Designing a minibinder against a DUF3828 domain-containing protein

The site on this DUF3828 domain-containing protein is rich in aspartate and glutamate, many of them in loops, with a few hydrophobic side chains among them. A binder has to compete with water for this polar surface, and the candidate here is a helical minibinder of 71 residues. All structures and binding outcomes below are a computer model's predictions, not measurements.

Target sequence: MRKLFPLLLLATALHQPLALADCTSSPKPVAEAFYNWYLESFSNEKDPITDDLPHLQQYVTEALIGRIKKQMSSPEGLEEDYFLKTQDYMDEWLTRIKVSEPQVQGTSARESVTLGNTPDTTQIVDLLLVKDKGCWKINEVLATTDQSE

Starting binder: MSASLEALLERFIEEIRKSPSRKEFRRLRQKLLEELSSDPGVSPEEIKEVLREFFKRFKRIRQEEEERKEQ

A model of the two together, with the target as the first chain:
Amino acid sequence: MRKLFPLLLLATALHQPLALADCTSSPKPVAEAFYNWYLESFSNEKDPITDDLPHLQQYVTEALIGRIKKQMSSPEGLEEDYFLKTQDYMDEWLTRIKVSEPQVQGTSARESVTLGNTPDTTQIVDLLLVKDKGCWKINEVLATTDQSE
Amino acid sequence: MSASLEALLERFIEEIRKSPSRKEFRRLRQKLLEELSSDPGVSPEEIKEVLREFFKRFKRIRQEEEERKEQ
């Protein structure tokens, strides 16, 4: 009877629930956090899908991760980075991430991400997000029409 | 892809294998694009094909590097 009370209080004090609130409220903060983290990982020479899968899983559905891994394993492979829709990236993109206001319809959402701010160095992708067990997650990334070169 | 374009690509693959960082890939990709673009006998479609293949092989080299480190 003597020790149960103090130990329980200490355990609850170490859990900070505020870290989970970003994924529940809106798709926009999720996309902003994801692309900031993804590009920062690239600048540190990391490959998120192989080197930090648990962090990727916070932003991206298991269904999408499965589709990407299947394509990576295929003879065709990936001809570009899945999330950037390009073969290269610009260092300046890390400080030039802009996410549009989302178009939300129930548990689905659409928004665009603009990387860069000049016509020659800008990449734009469209995101499809779903609310998965209370958290908004990226379920598809689509290139804009600039992929039609 | 023609044999001459395959030989060019293989030279760039040999270079990126020495240091398979993203920064080195960007540098070599730009050089490869410049060489392809300077040759009037190379079509825009062929340029795209070579650059796609360079990217795919670069990604495979990085994956193999990571697999070795984890083994």

Each variant is made from the baseline, the best design so far. Target residues are always marked as the target's, and all others belong to the binder.

Problem: How do R22D in helix 2 and K48Q in helix 3 affect the starting design?

Solution: Predicted binding is greatly reduced, and the variant cannot be placed reliably. R22 had rested against target F42 and Y89 and formed a salt bridge with target D47, while K48 had no lasting contact. An aspartate facing this acidic loop is the likelier cause, though the mutations are not tested separately.

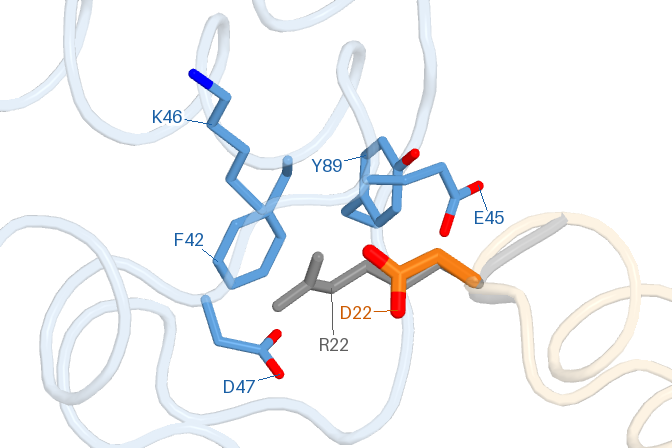
R22D overlaid on the earlier pose near target F42, E45, D47 and Y89, with the old side chain gray, the new one orange and target residues blue. Here and below, any dashes link polar atoms that lie close in one sampled model; some don't hold up in repeat predictions, and the text doesn't count them.

Problem: What follows from F25Y in helix 2 and K59A in helix 3?

Solution: The pair is computed to be favorable and becomes the baseline. F25 only grazed target Q87, whereas Y25 lies against it and hydrogen-bonds to its backbone. Position 59 has no steady partner before or after, so the added hydroxyl is a plausible source of the gain.

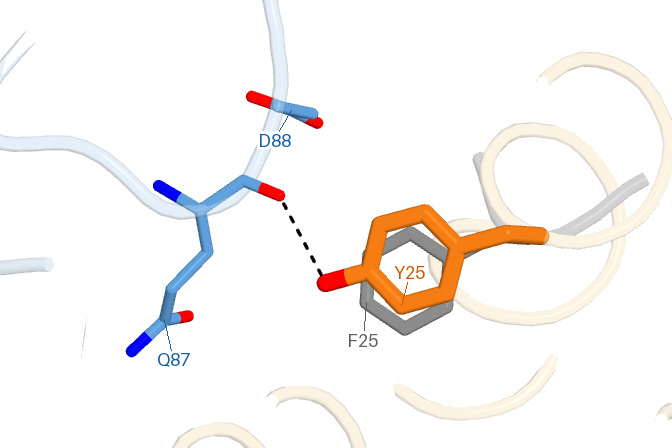
F25Y beside target Q87 and D88.

Problem: How does the binder fare with Y25P and R26Q, neighbors in helix 2?

Solution: It scores far below the baseline, with no dependable pose. Y25 had bonded to the target Q87 backbone, and R26 had hydrogen-bonded to target Y89 and paired with target D91. Proline may distort the helix, while glutamine cannot form a salt bridge.

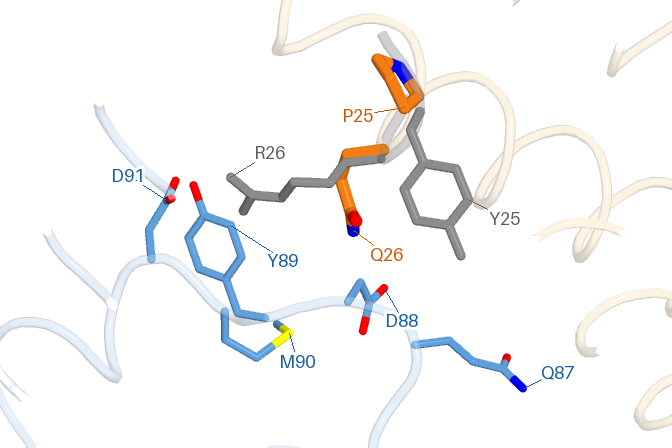
R26Q and Y25P overlaid on the earlier pose, with target Q87 through D91.

Problem: What do K48N, R52L and E70D do in helix 3?

Solution: Predicted binding is essentially unchanged, so the baseline stays. Positions 48 and 70 make no steady contact in either form. L52 still touches target E79 but gives up arginine's salt bridge, suggesting that this ion pair contributes little.

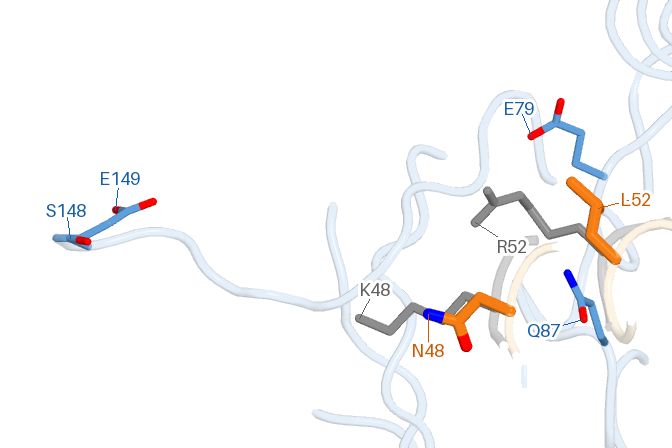
R52L and K48N with target E79, Q87, S148 and E149.

Problem: What is the effect of R26K and R29Y in helix 2 with Q63L in helix 3?

Solution: This is a predicted gain, and all three mutations carry forward. K26 pairs with target D88 in place of target D91 and keeps the bond to the target Y89 backbone. Y29 trades a hydrogen bond to target Q87 for packing across target Q87 and D88. L63 settles against target M72 and S73, where glutamine hardly reached. Broader nonpolar contact may explain the result, but no mutation is isolated.

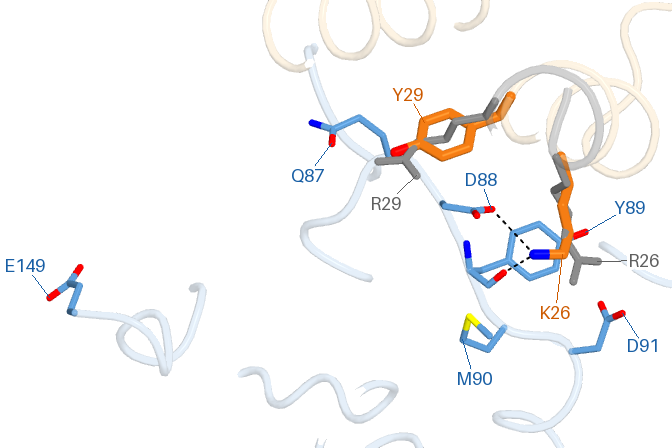
R26K and R29Y with target Q87 through D91.

Problem: What happens when K26R and Y29R restore the original helix 2 arginines?

Solution: The variant is expected to be a weaker binder. R26 reaches both target D88 and D91, but R29 contacts only target Q87, without tyrosine's packing on target D88. Salt bridges from R22 to target D81 and from E66 to target K69 also disappear. Since position 26 gains contacts, losing the ring at 29 seems the likelier cost.

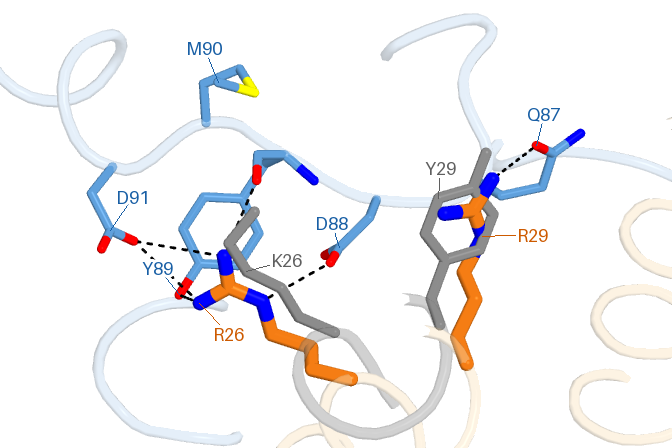
K26R and Y29R with target Q87 through D91.

Problem: How do K23D and Y25H in helix 2 combine with L51A in helix 3?

Solution: They bring a large predicted loss. D23 puts a negative charge beside target E45, and H25 loses tyrosine's hold on target Q87. Position 51 only brushes the target either way. Charge repulsion and the missing backbone bond could both contribute.

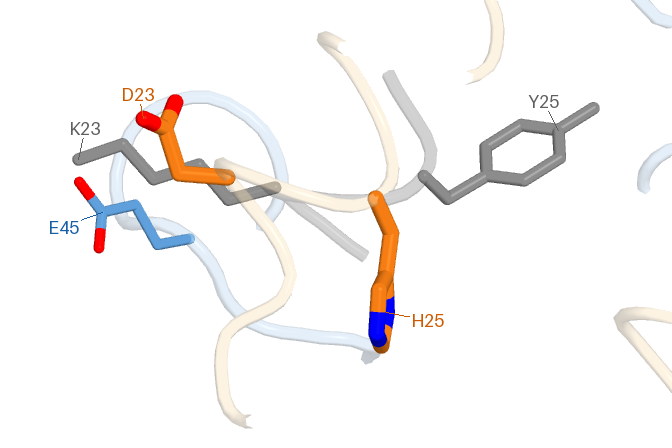
K23D and Y25H with target E45, the old binder overlaid on the new pose.

Problem: What about K23H and Y25N in helix 2 with R52H in helix 3?

Solution: The combination is computed to be strongly unfavorable. H23 still lies against target E45, and H52 keeps contact with target E79, adding a hydrogen bond. N25, however, no longer engages target Q87. With no new acid to blame, the result points toward the loss of Y25.

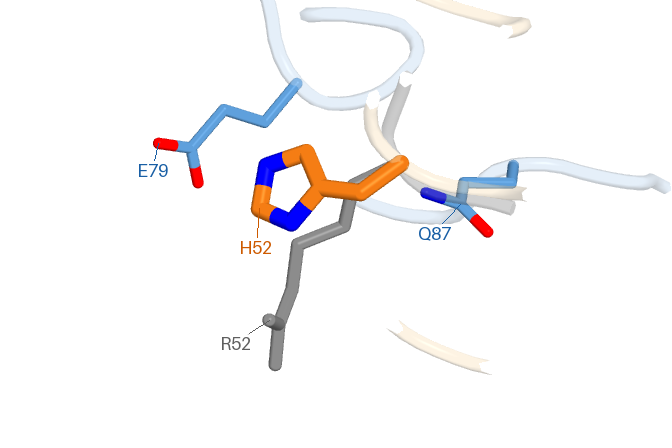
R52H with target E79 and Q87.

Problem: Where do K56R, F58Y and E66D, all in helix 3, leave the design?

Solution: It scores about level with the baseline, and none is kept. R56 preserves the bond to the target E76 backbone and the salt bridge with target E79, while D66 still pairs with target K69. Y58 adds a hydrogen bond to target D47, without evident net benefit in this combination.

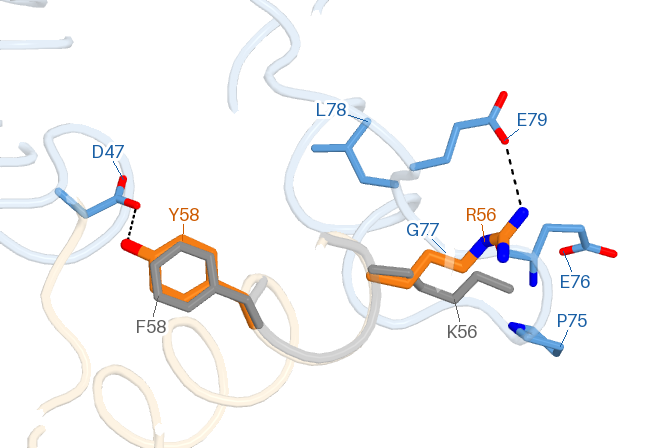
K56R and F58Y with target D47 and P75 through E79.

Problem: What results from R22I in helix 2 and E66S in helix 3?

Solution: Predicted binding holds steady, and the baseline is retained. I22 loses the salt bridge to target D81 but fits against target F42, E45, K46 and D47. S66 exchanges an ion pair with target K69 for a bond to the target T50 backbone. These new contacts may offset the lost ones, so position 22 appears not to require a positive charge.

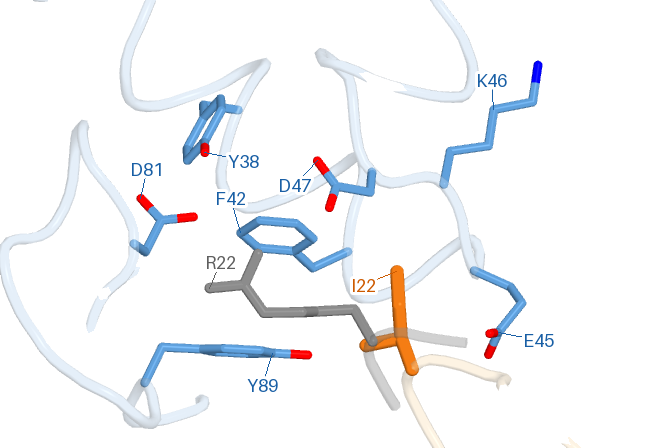
R22I among target F42, E45, K46, D47 and D81.

Problem: How do E24A and K26R in helix 2 perform with F58Y in helix 3?

Solution: Predicted binding is improved, making this the baseline. R26 keeps lysine's salt bridge with target D88, adds another with target D91 and gains a hydrogen bond to target Y89, as its broad guanidinium group allows. Y58 bonds to and rests on target D47, which phenylalanine scarcely met. Position 24 has no steady contact, though removing an acid may ease long-range repulsion. K26R and F58Y each appeared earlier without a gain, so the accompanying mutations seem to matter.

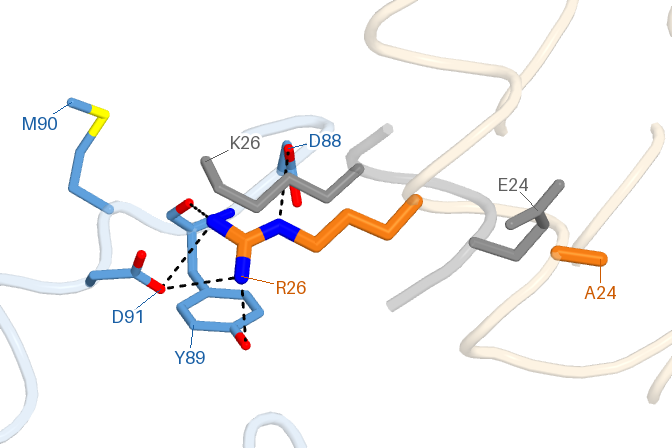
K26R and E24A with target D88 through D91.

Problem: What comes of Y25L and R26S in helix 2 with L63Q in helix 3?

Solution: A much weaker binder is expected, and no reliable complex emerges. The mutations remove the hydroxyl that bonded to target Q87, the charge that paired with target D88 and D91, and the leucine beside target K69, M72 and S73. Their shares of the loss cannot be separated.

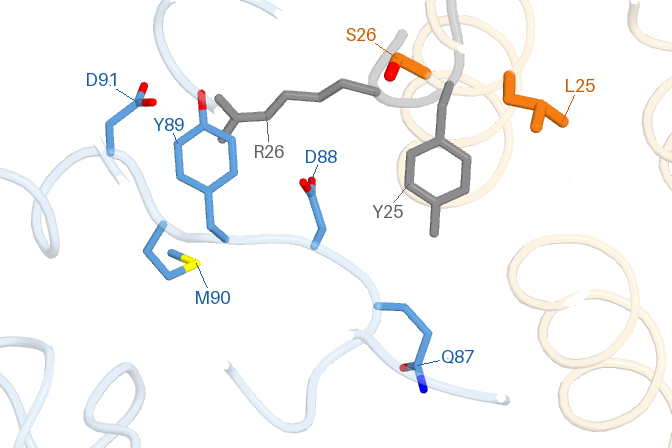
R26S and Y25L overlaid on the earlier pose, with target Q87 through D91.

Problem: How does helix 3 respond to L51I, F55Y and R60Y?

Solution: The set is computed to be neutral and is not adopted. Y55 occupies phenylalanine's place against target L78 through D81 and Q87, and I51 makes fuller contact with target Q87. Y60 replaces a bond to the target S74 backbone with packing on target S73, apparently at little net cost.

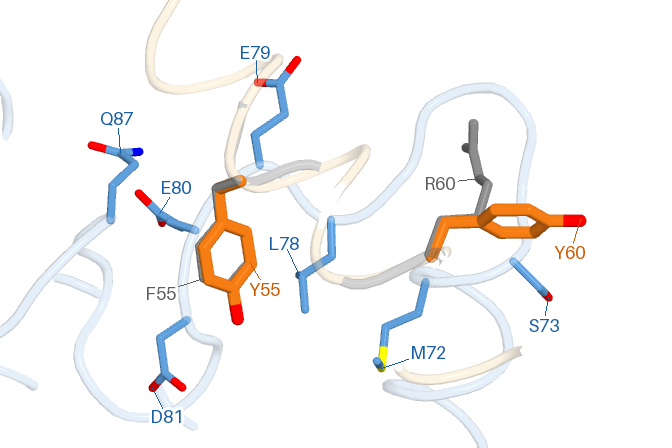
F55Y and R60Y with target M72, S73, L78 through D81 and Q87.

Problem: What is the outcome of L51F and E66H in helix 3?

Solution: There is no appreciable predicted change, and the baseline stands. Despite its size, F51 still only skims target Q87. H66 stays against target T50 and adds a bond to its backbone, while R26 loses packing on target D88. Both mutated positions appear tolerant.

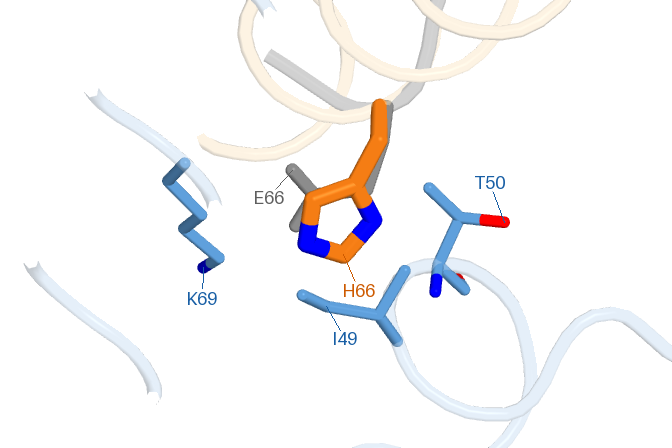
E66H near target I49, T50 and K69.

Problem: How do L51Y, R52M and F55Y in helix 3 compare with the baseline?

Solution: Predicted binding is about the same, so nothing carries forward. Y51 now leans on target Q87, M52 maintains contact with target E79, and Y55 adds a hydrogen bond to the target D81 backbone. The extra contacts bring no evident benefit, perhaps because they merely replace interactions with water.

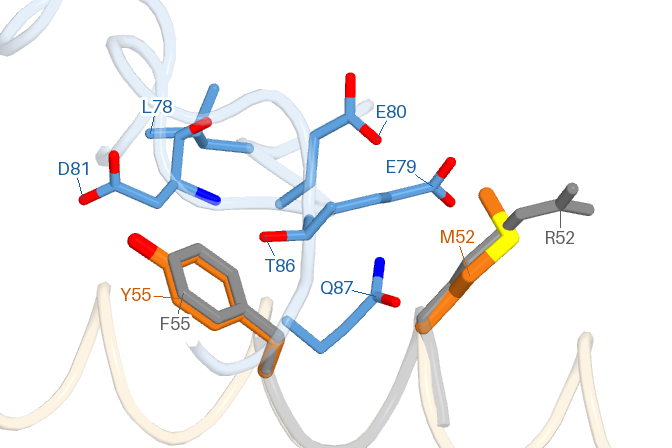
F55Y and R52M with target L78 through D81, T86 and Q87.

Problem: What do R26L and Y29F do in helix 2?

Solution: The variant scores below the baseline. L26 finds hydrophobic contact with target F42 and Y89 but forfeits arginine's hydrogen bonds and its salt bridges to target D88 and D91. F29 covers the same residues as tyrosine, so the polar losses at 26 are the more probable cause.

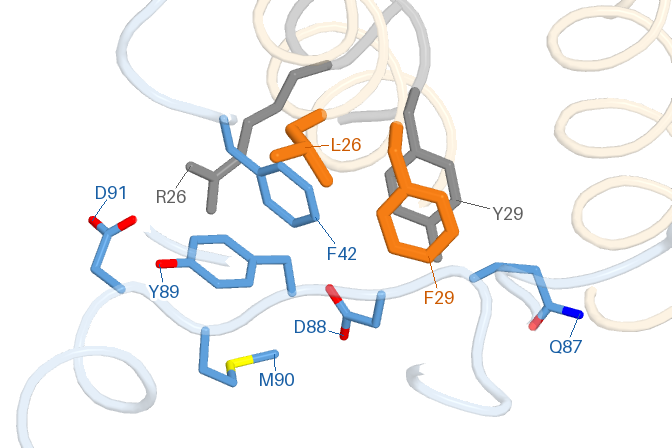
R26L and Y29F with target F42 and Q87 through D91.

Problem: What happens with F55R and Y58N in helix 3?

Solution: Predicted binding falls sharply, leaving no trustworthy pose. F55 had spread across target L78 through D81 and Q87, and Y58 had bonded to target D47. Although arginine complements the nearby acids, charge apparently cannot make up for removing both rings.

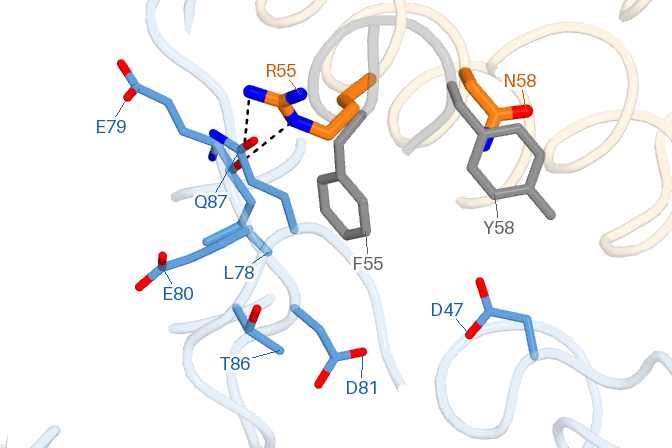
F55R and Y58N overlaid on the earlier pose, with target D47, L78 through D81 and Q87.

Problem: How do Y25W in helix 2 and L63F in helix 3 fare?

Solution: Together they are computed to be unfavorable. W25 lies on target Q87 and D88 but lacks tyrosine's backbone hydrogen bond. F63 meets target K69, M72 and S73 just as leucine did, while Y58 loses packing on target D47. The missing bond may be responsible, though extra bulk at either position could also disturb the fit.

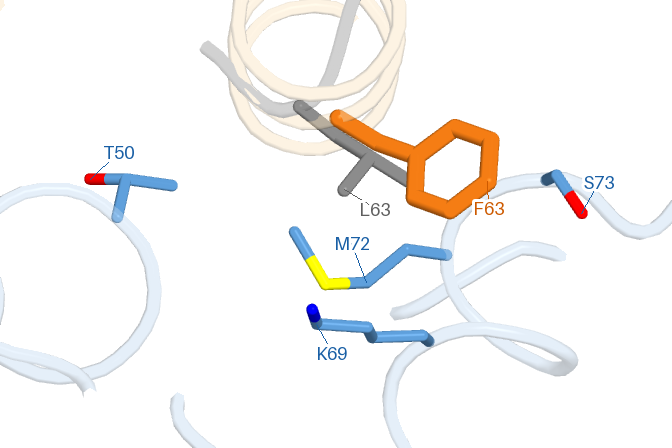
L63F with target T50, K69, M72 and S73.

Problem: What is the effect of Y29F in helix 2 with A59T and R62S in helix 3?

Solution: The result is a predicted loss. F29 retains its packing on target Q87 and D88, and T59 remains marginal. S62 cannot reproduce arginine's salt bridges with target D47 and D51. R22 and Y58 also lose their polar links to target D47, and E66 ends up near the like charge of target D51. R62 may therefore help organize this acidic patch.

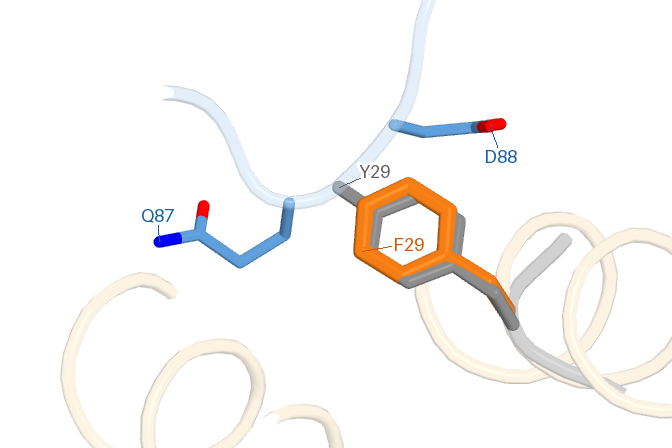
Y29F beside target Q87 and D88.

The best design overall carries E24A, F25Y, R29Y, F58Y, K59A and Q63L, with position 26 back at its original arginine. It is expected to be a much stronger binder than the starting design, and its interface is modelled with confidence.

Final binder: MSASLEALLERFIEEIRKSPSRKAYRRLYQKLLEELSSDPGVSPEEIKEVLREFFKRYARIRLEEEERKEQ

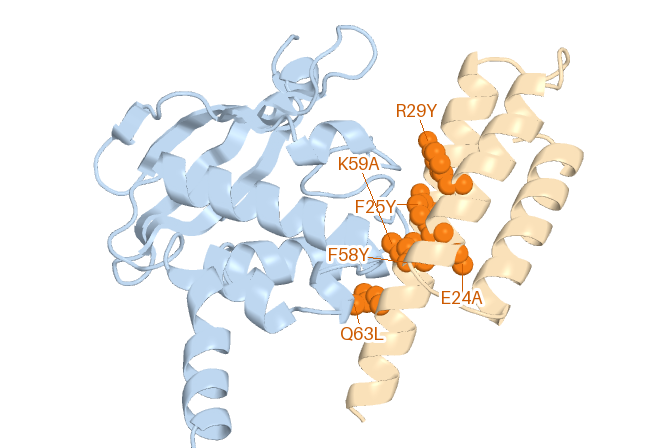
The final complex, with the target pale blue, the binder pale orange and side chains that differ from the start as orange spheres.

On helix 2, the predictions favor tyrosine at 25 to reach the target Q87 backbone, a basic residue at 26 for target D88, and an aromatic ring at 29 across target Q87 and D88. Arginine at 26 also reaches target D91. Tyrosine is the safer ring at 29, since phenylalanine appears only in variants with predicted losses.

On helix 3, they favor phenylalanine or tyrosine at 55 against the target loop from L78 to D81, tyrosine at 58 and arginine at 62 around target D47 and D51, and leucine at 63 beside target M72. Positions 51, 52, 60 and 66 accept varied side chains with little predicted effect.

The predictions argue against acids at 22 or 23, proline within helix 2, replacing Y25, removing the charge at 26 or 62, and stripping the rings from 55 and 58. Because the mutations come in groups, these preferences remain inferences. Together they favor a binder that sets positive charges against the target's carboxylates and lays aromatic rings along its loops.